# Nanobody design against a Corynebacterium callunae Aha1-like protein

The target is the Activator of Hsp90 ATPase homologue 1/2-like C-terminal domain-containing protein from Corynebacterium callunae.

Target sequence, possibly a single domain: MPSEFSTSTFGFIARPPADVYEAIANPEQLSRYFTTGGARGRLISGDTVTWDFADFPGAFPVQVVQATEAEKIELLWGEEGDLHTVTFEFAPIDEKTRTKLTITESLAGIWHQPA

Starting nanobody: QVQLQESGGGLVQAGGSLRLSCAASGNISSIKVMGWYRQAPGKERELVASITSGGSTKYADSVKGRFTISRDNAKNTVYLQMNSLKPEDTAVYYCAAEKVRPRFTGFEWVTEYTYWGQGTQVTVSS

Computed backbone of the complex, before any changes:
Amino acid sequence: MPSEFSTSTFGFIARPPADVYEAIANPEQLSRYFTTGGARGRLISGDTVTWDFADFPGAFPVQVVQATEAEKIELLWGEEGDLHTVTFEFAPIDEKTRTKLTITESLAGIWHQPA
Amino acid sequence: QVQLQESGGGLVQAGGSLRLSCAASGNISSIKVMGWYRQAPGKERELVASITSGGSTKYADSVKGRFTISRDNAKNTVYLQMNSLKPEDTAVYYCAAEKVRPRFTGFEWVTEYTYWGQGTQVTVSS
Repeated sequence: MPSEFSTSTFGFIARPPADVYEAIANPEQLSRYFTTGGARGRLISGDTVTWDFADFPGAFPVQVVQATEAEKIELLWGEEGDLHTVTFEFAPIDEKTRTKLTITESLAGIWHQPA
Repeated sequence: QVQLQESGGGLVQAGGSLRLSCAASGNISSIKVMGWYRQAPGKERELVASITSGGSTKYADSVKGRFTISRDNAKNTVYLQMNSLKPEDTAVYYCAAEKVRPRFTGFEWVTEYTYWGQGTQVTVSS
């Protein structure tokens, strides 16, 4: 398992950045495709929200580091000493009619290891 | 940080039954998949059965219909009921407990770490 890895991907979505952002920030929308056991709380900077998954019941707390409408979401997920940062970046394309969504994950706790 | 205590192995005649148990203790809140793997001499370790904390099960084709995995959440214990045992089932059986996390870059669940029991021998004689 690569301990110091950061992985990133991007895609182009034929929707305005606000719509793409809402599909992630809104717990009702997120639960249609990801949080199959439900989600509690809109992603708001500084809040901790709760995600749940049907195959893995039990609340997963998620710390919202940053949630800037239609621009960026940064989340901190995991247990102390094994934290993951997830960043969603929403770049407008074609006069805001489309979005380049970039998703980056990194292992925050790994950076505390001697290298 | 996770301890696995296996029991229930032994010697049994072909056609017989055994029940394996694996009790998990320690920092188990992040353990979402438990199950059994087996390894016969000269072969690779293979999945036998697994169960998610939500109750979804998976079985190797070679044991389907004969083996049943179950979970007692109150005891943090999983069981493998092995019926209609065959000499081909002879192996060391290992309890496995998996820490899993979602990965947003793939919208998938991945195993971060697997904890292993010490293994228990199952021998099926003709």

The site combines an aromatic-rich target surface, including Phe34, Trp51, Phe56, Trp77 and Phe88, with the acidic Asp55, Glu79, Asp82 and Glu105. The nanobody's CDR3 loop supplies most of the initial packing, while CDR1 and CDR2 meet target Asp55 and Phe56. Numbering is sequential along each chain, not by antibody convention. All structures and changes in binding come from computation, not experiment.

## 1. Positions 27 and 30

Mutating Asn27 to Lys and Ser30 to Arg in CDR1 gives a large predicted gain. Both original residues only graze target Glu79. In a shifted pose, Lys27 lies against that glutamate and hydrogen-bonds to the target's Glu80 backbone, while Arg30 reaches target Phe60 and Trp77 and forms a salt bridge with Asp82. Long, positive side chains plausibly suit this acidic patch beside aromatic rings. This variant becomes the working design.

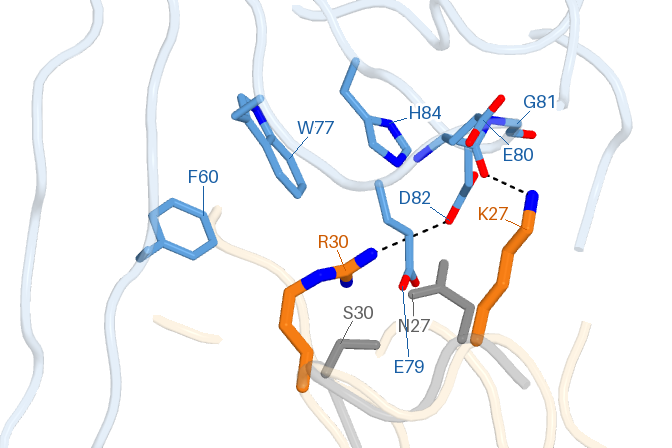
Ser30 to Arg and Asn27 to Lys near target Phe60, Trp77, Glu79 and Asp82, with old side chains gray, new ones orange and target residues blue. Throughout, dashed lines are the polar contacts of just the one model drawn; the discussion ignores those that don't recur across predictions.

## 2. Positions 27, 53 and 107

With Lys27 to Glu, Ser53 to Tyr and Phe107 to Leu, computed binding goes down sharply. Glu27 puts a like charge beside target Glu79, and the smaller Leu107 in CDR3 loses target Ile24 and Phe88. Tyr53 in CDR2 trades a hydrogen bond for packing, while the pose shifts and binder Arg30 loses its salt bridge. The working design stands.

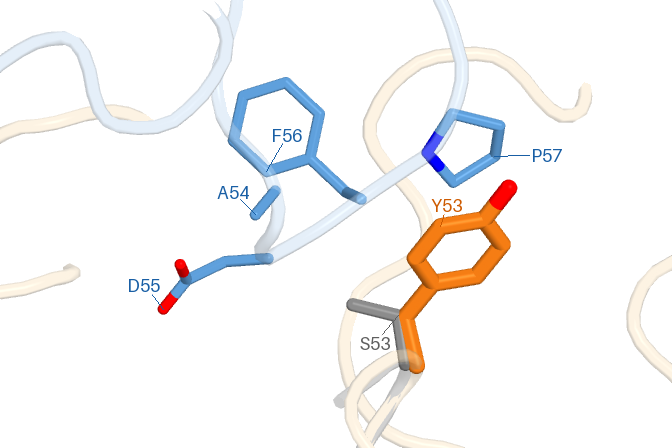
Ser53 to Tyr beside target Asp55, Phe56 and Pro57, with the old binder overlaid on the new pose.

## 3. Positions 102 and 104

Changing Pro102 to Trp and Phe104 to Asn in CDR3 is predicted to be strongly deleterious. In the working design, Pro102 rests on target Phe60 and Trp77, and Phe104 sits among target Phe34, Trp51, Trp77, Val86 and Phe88. A small polar amide probably fills that hydrophobic pocket poorly, but there is no reliable pose to check.

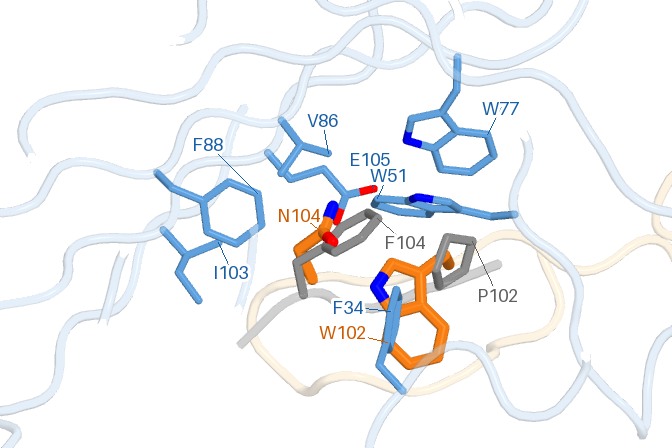
Phe104 to Asn and Pro102 to Trp with target Phe34, Trp51, Trp77 and Phe88.

## 4. Positions 27 and 102

Predicted affinity falls with Lys27 to Asn and Pro102 to Trp. Asn27 hydrogen-bonds to target Glu79, and Trp102 keeps target Trp77 while exchanging Phe60 for Phe34. The pose moves, and binder Arg30 loses target Trp77 and Asp82. Either the added bulk or the missing charge could be responsible.

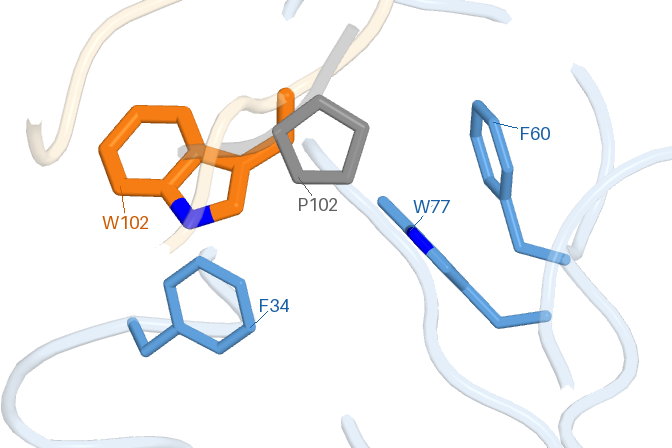
Pro102 to Trp among target Phe34, Phe60 and Trp77.

## 5. Positions 30 and 109

Arg30 to Lys with Trp109 to Tyr brings a large predicted loss. The working design's Trp109, in CDR3, covers target Phe53, Phe56 and Phe60. Lysine keeps the charge but lacks arginine's flat guanidinium group, and tyrosine adds a hydroxyl near nonpolar rings. Either might matter, though the variant cannot be placed with confidence.

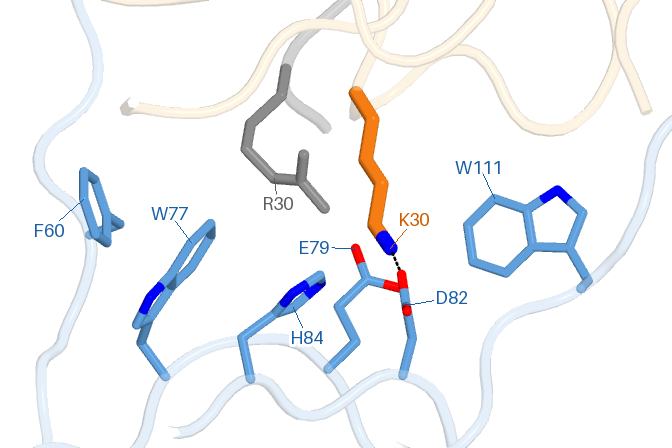
Arg30 to Lys near target Phe60, Trp77, Glu79 and Asp82.

## 6. Positions 103 and 109

Together, Arg103 to Ser and Trp109 to Met are predicted to be neutral. Binder position 103 hardly meets the target in either form. Met109 retains the contacts with target Phe53, Phe56 and Phe60, suggesting that this patch does not require an aromatic partner. Neither mutation is carried forward.

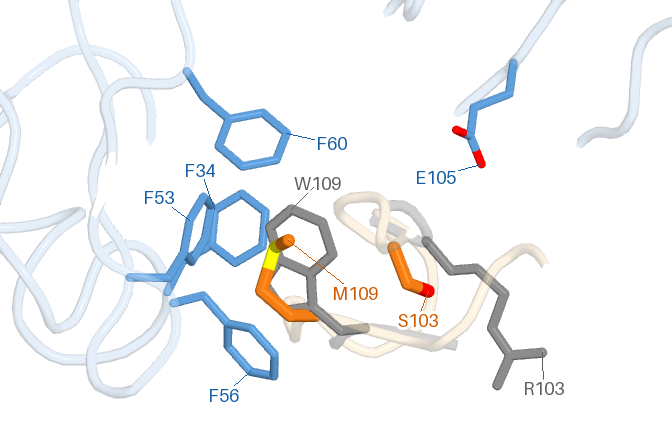
Trp109 to Met and Arg103 to Ser with target Phe53, Phe56, Phe60 and Glu105.

## 7. Positions 32, 101 and 104

Combining Lys32 to Arg, Arg101 to His and Phe104 to Thr sends computed binding far down. In the working design, Lys32 pairs with target Asp55 and Arg101 with target Glu105. No dependable pose emerges, but a mostly uncharged histidine would likely weaken the latter salt bridge, and threonine would underfill the pocket.

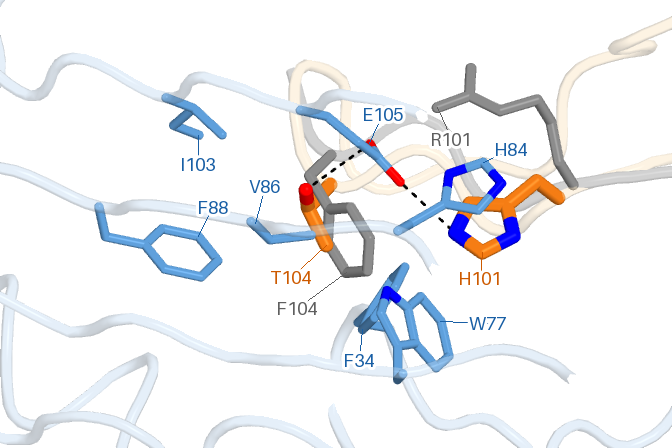
Phe104 to Thr and Arg101 to His near target Trp77, Phe88 and Glu105.

## 8. Positions 101, 105 and 112

Predicted affinity falls steeply with Arg101 to Val, Thr105 to Ile and Glu112 to Arg, all in CDR3. Valine cannot form the salt bridge to target Glu105, and isoleucine enlarges a residue lying against target Thr9 and Ile103. Removing Glu112 should ease repulsion from target Asp82, but without a trustworthy pose these effects remain conjecture.

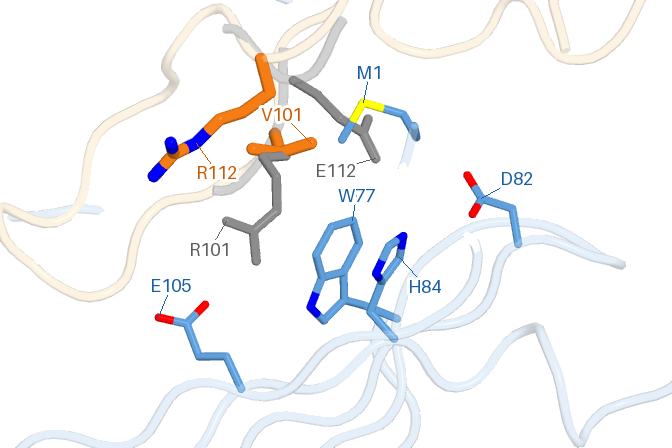
Glu112 to Arg and Arg101 to Val, overlaid on the earlier pose, near target Asp82, His84 and Glu105.

## 9. Positions 101, 104 and 107

The mutations Arg101 to Ser, Phe104 to Leu and Phe107 to Leu produce a heavy predicted loss. They remove the partner of target Glu105 and the rings that contact target Phe34 and Phe88. The binding geometry is unresolved, though hydrophobicity alone may not replace the size and shape of those rings.

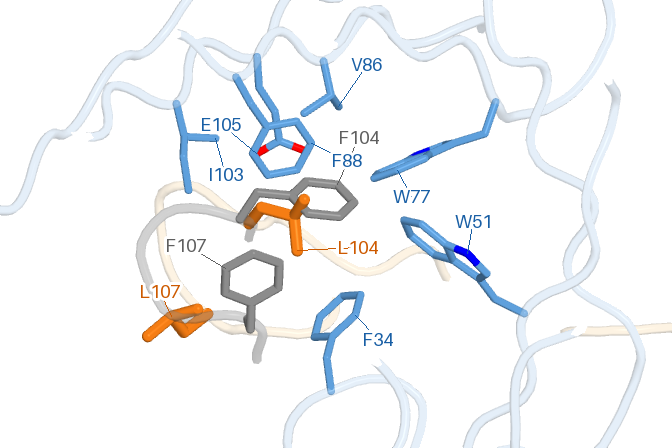
Phe104 to Leu and Phe107 to Leu with target Phe34, Trp51 and Phe88.

## 10. Positions 30 and 104

Pairing Arg30 to Tyr with Phe104 to Ile is predicted to be highly deleterious. Tyrosine has no positive charge for target Asp82, and branched isoleucine offers no flat face to the pocket's rings. Both explanations are inferences, since the variant's placement is uncertain.

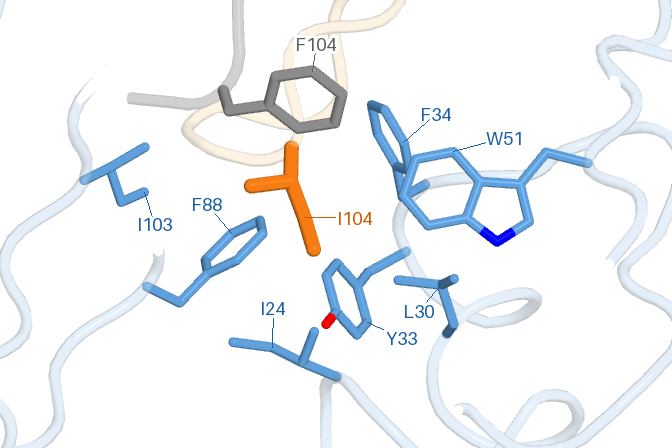
Phe104 to Ile with target Tyr33, Phe34, Trp51 and Phe88.

## 11. Positions 27 and 30

After Lys27 to Asn and Arg30 to Gly, computed binding goes down markedly. No clear pose forms even though CDR3 is unchanged. This near reversal of the first variant supports the idea that the target's Glu79 to Asp82 loop favors positive partners.

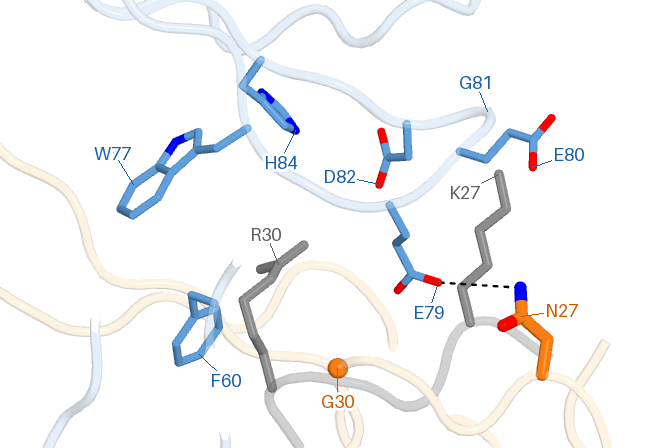
Arg30 to Gly and Lys27 to Asn near target Glu79, Glu80 and Asp82.

## 12. Positions 100 and 109

Val100 to Tyr and Trp109 to Asp lower predicted affinity greatly. Both original residues touch target Phe56. Aspartate would probably be costly to bury among phenylalanines, and tyrosine may crowd the space valine occupies, but the modelled complex is too uncertain to tell.

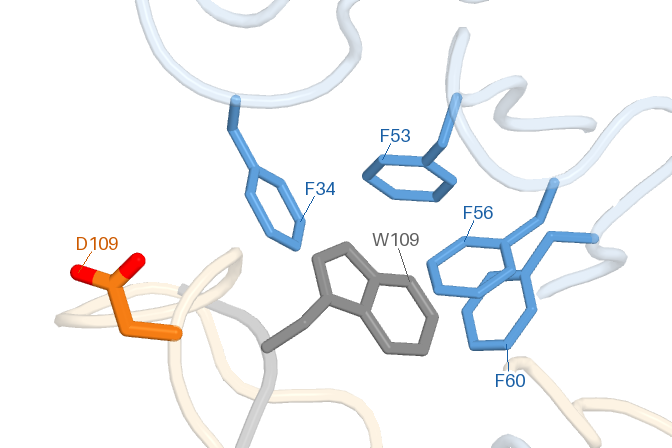
Trp109 to Asp, overlaid on the earlier pose, beside target Phe53, Phe56 and Phe60.

## 13. Positions 104 and 107

Phe104 to Tyr plus Phe107 to Leu gives a large predicted loss, with no reliable pose. The tyrosine hydroxyl may fit poorly near target Val86 and Phe88. However, Leu107 also appears in variants 2 and 9, so reduced packing there is just as plausible.

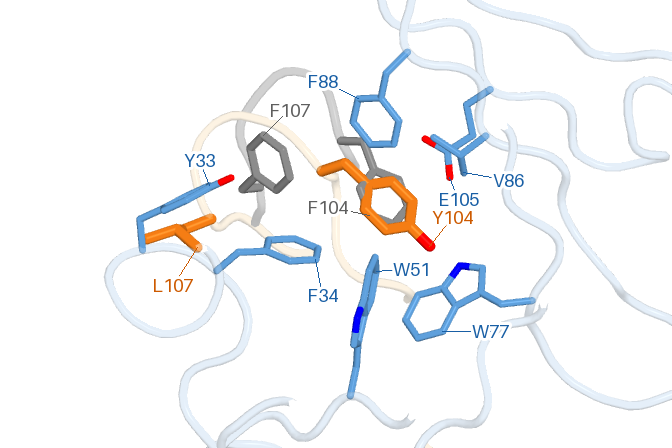
Phe104 to Tyr and Phe107 to Leu among target Tyr33, Phe34, Val86 and Phe88.

## 14. Positions 29 and 109

Predicted affinity rises with Ser29 to Tyr and Trp109 to Leu. Where Ser29 in CDR1 only hydrogen-bonds to target Glu79, tyrosine lies against Glu79 and Asp82 and hydrogen-bonds to the latter. Leu109 keeps target Phe53 and Phe56 but gives up Phe60. Broader contact with the acidic loop may help, although neither mutation is tested alone. Both enter the working design.

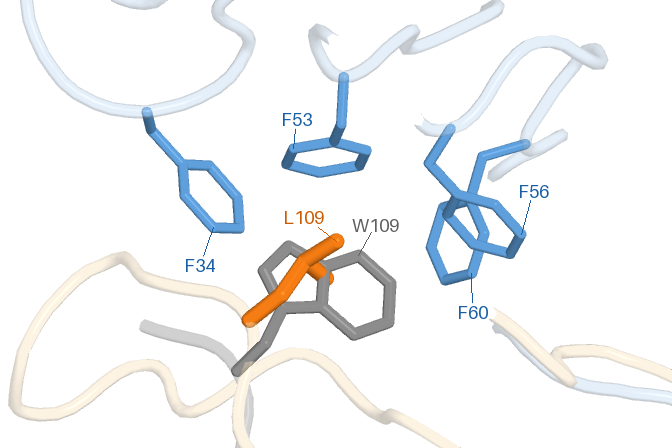
Trp109 to Leu beside target Phe53, Phe56 and Phe60.

## 15. Positions 53, 104 and 113

With Ser53 to Gly, Phe104 to Trp and Tyr113 to Arg, computed binding goes up. Gly53 replaces a glancing contact with a backbone-to-backbone hydrogen bond to target Asp55. Trp104 keeps the pocket contacts and hydrogen-bonds to target Glu105 through its side chain, where phenylalanine uses its backbone. Position 113 goes from marginal contact to nothing steady. The larger indole and the flexible glycine may both contribute, and all three mutations are kept.

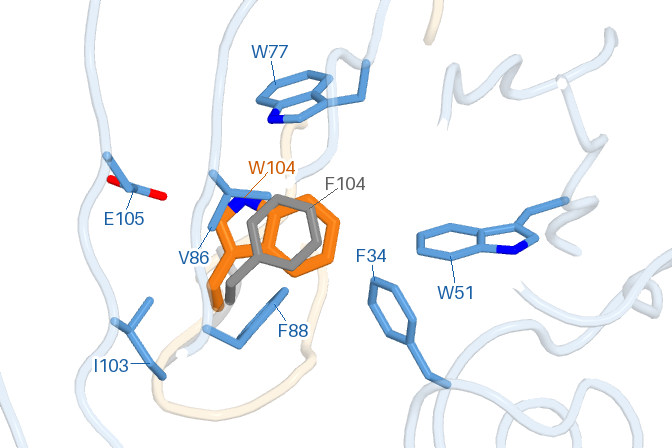
Phe104 to Trp among target Phe34, Trp51, Trp77, Phe88 and Glu105.

## 16. Positions 30 and 31

Mutating Arg30 to His and Ile31 to Phe is predicted to be strongly deleterious. Arg30 by now forms salt bridges with target Glu79 and Asp82, and histidine keeps neither. In a shifted pose, Phe31 gains packing against target Phe53, Phe56 and Phe60, while binder Val100 and Arg101 lose theirs. The added aromatic contact apparently cannot compensate, and the working design is unchanged.

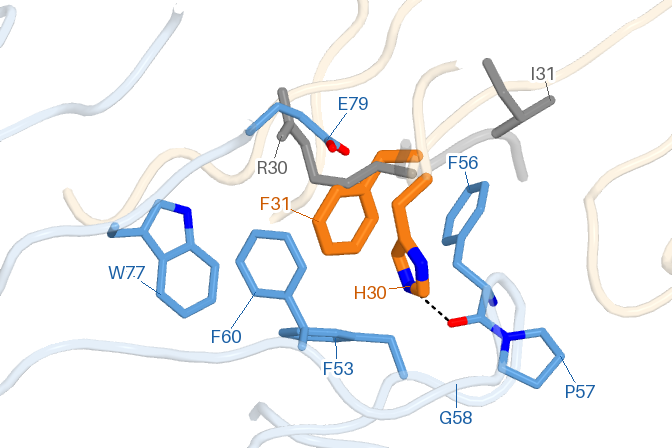
Arg30 to His and Ile31 to Phe near target Phe53, Phe56, Phe60 and Glu79.

## 17. Positions 32 and 109

Lys32 to Asn with Leu109 to Lys makes predicted affinity fall sharply. Asn32 loses the salt bridge to target Asp55, and Lys109 leaves target Phe53 and Phe56 as the pose shifts. The likely problem is charge removed where it has a partner and added where the surface is nonpolar. Neither mutation is kept.

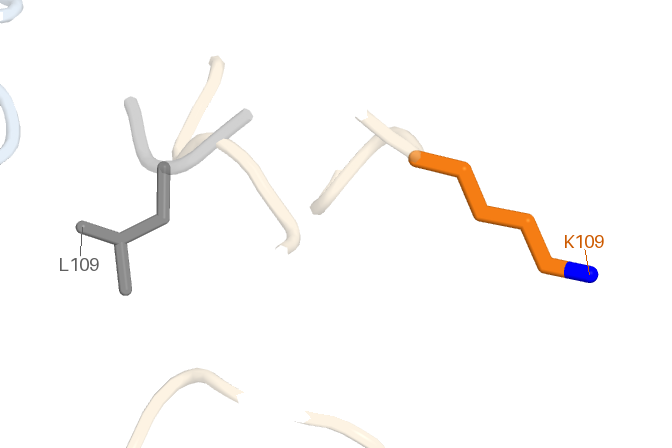
Leu109 to Lys, with the old binder overlaid on the new pose and no target residue near enough to draw.

## The resulting design and the target's preferences

The best design overall is variant 15: QVQLQESGGGLVQAGGSLRLSCAASGKIYRIKVMGWYRQAPGKERELVASITGGGSTKYADSVKGRFTISRDNAKNTVYLQMNSLKPEDTAVYYCAAEKVRPRWTGFELVTERTYWGQGTQVTVSS

It carries Lys27, Tyr29, Arg30, Gly53, Trp104, Leu109 and Arg113. Its predicted binding is far better than the starting nanobody's, and its interface is modelled with confidence.

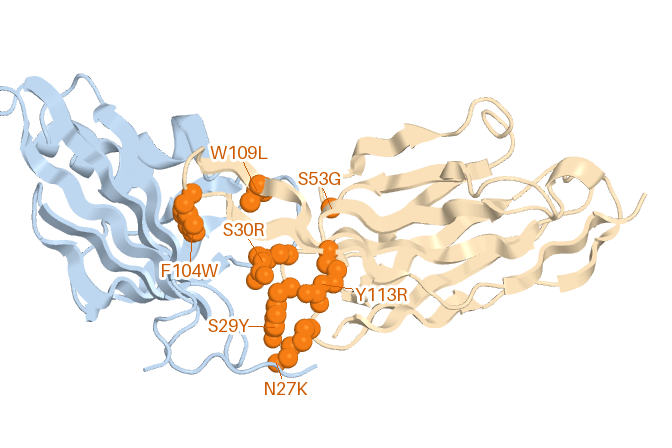
The final complex, with the target pale blue, the binder pale orange and side chains that differ from the start as orange spheres.

The predictions favor a hydrophobic CDR3 supported by positive charges, though mutations always come in groups here and individual roles are inferred. Binder position 104 suits Trp or Phe in the aromatic pocket, with Pro102 nearby and Phe107 against target Ile24, Leu30, Tyr33, Phe34 and Phe88. Position 109 accepts Leu, Met or Trp against target Phe53 and Phe56.

Around this core, the favored binder has Arg30 bridging target Glu79 and Asp82, accompanied by Lys27 and Tyr29. Binder Lys32 and the Gly53 backbone engage target Asp55, and binder Arg101 pairs with target Glu105.

The predictions disfavor variants that replace these salt-bridging residues, even with Lys at 30. They also argue against Glu at 27, Trp at 102, smaller residues or Tyr at 104, Leu at 107, and Tyr or a charged side chain at 109.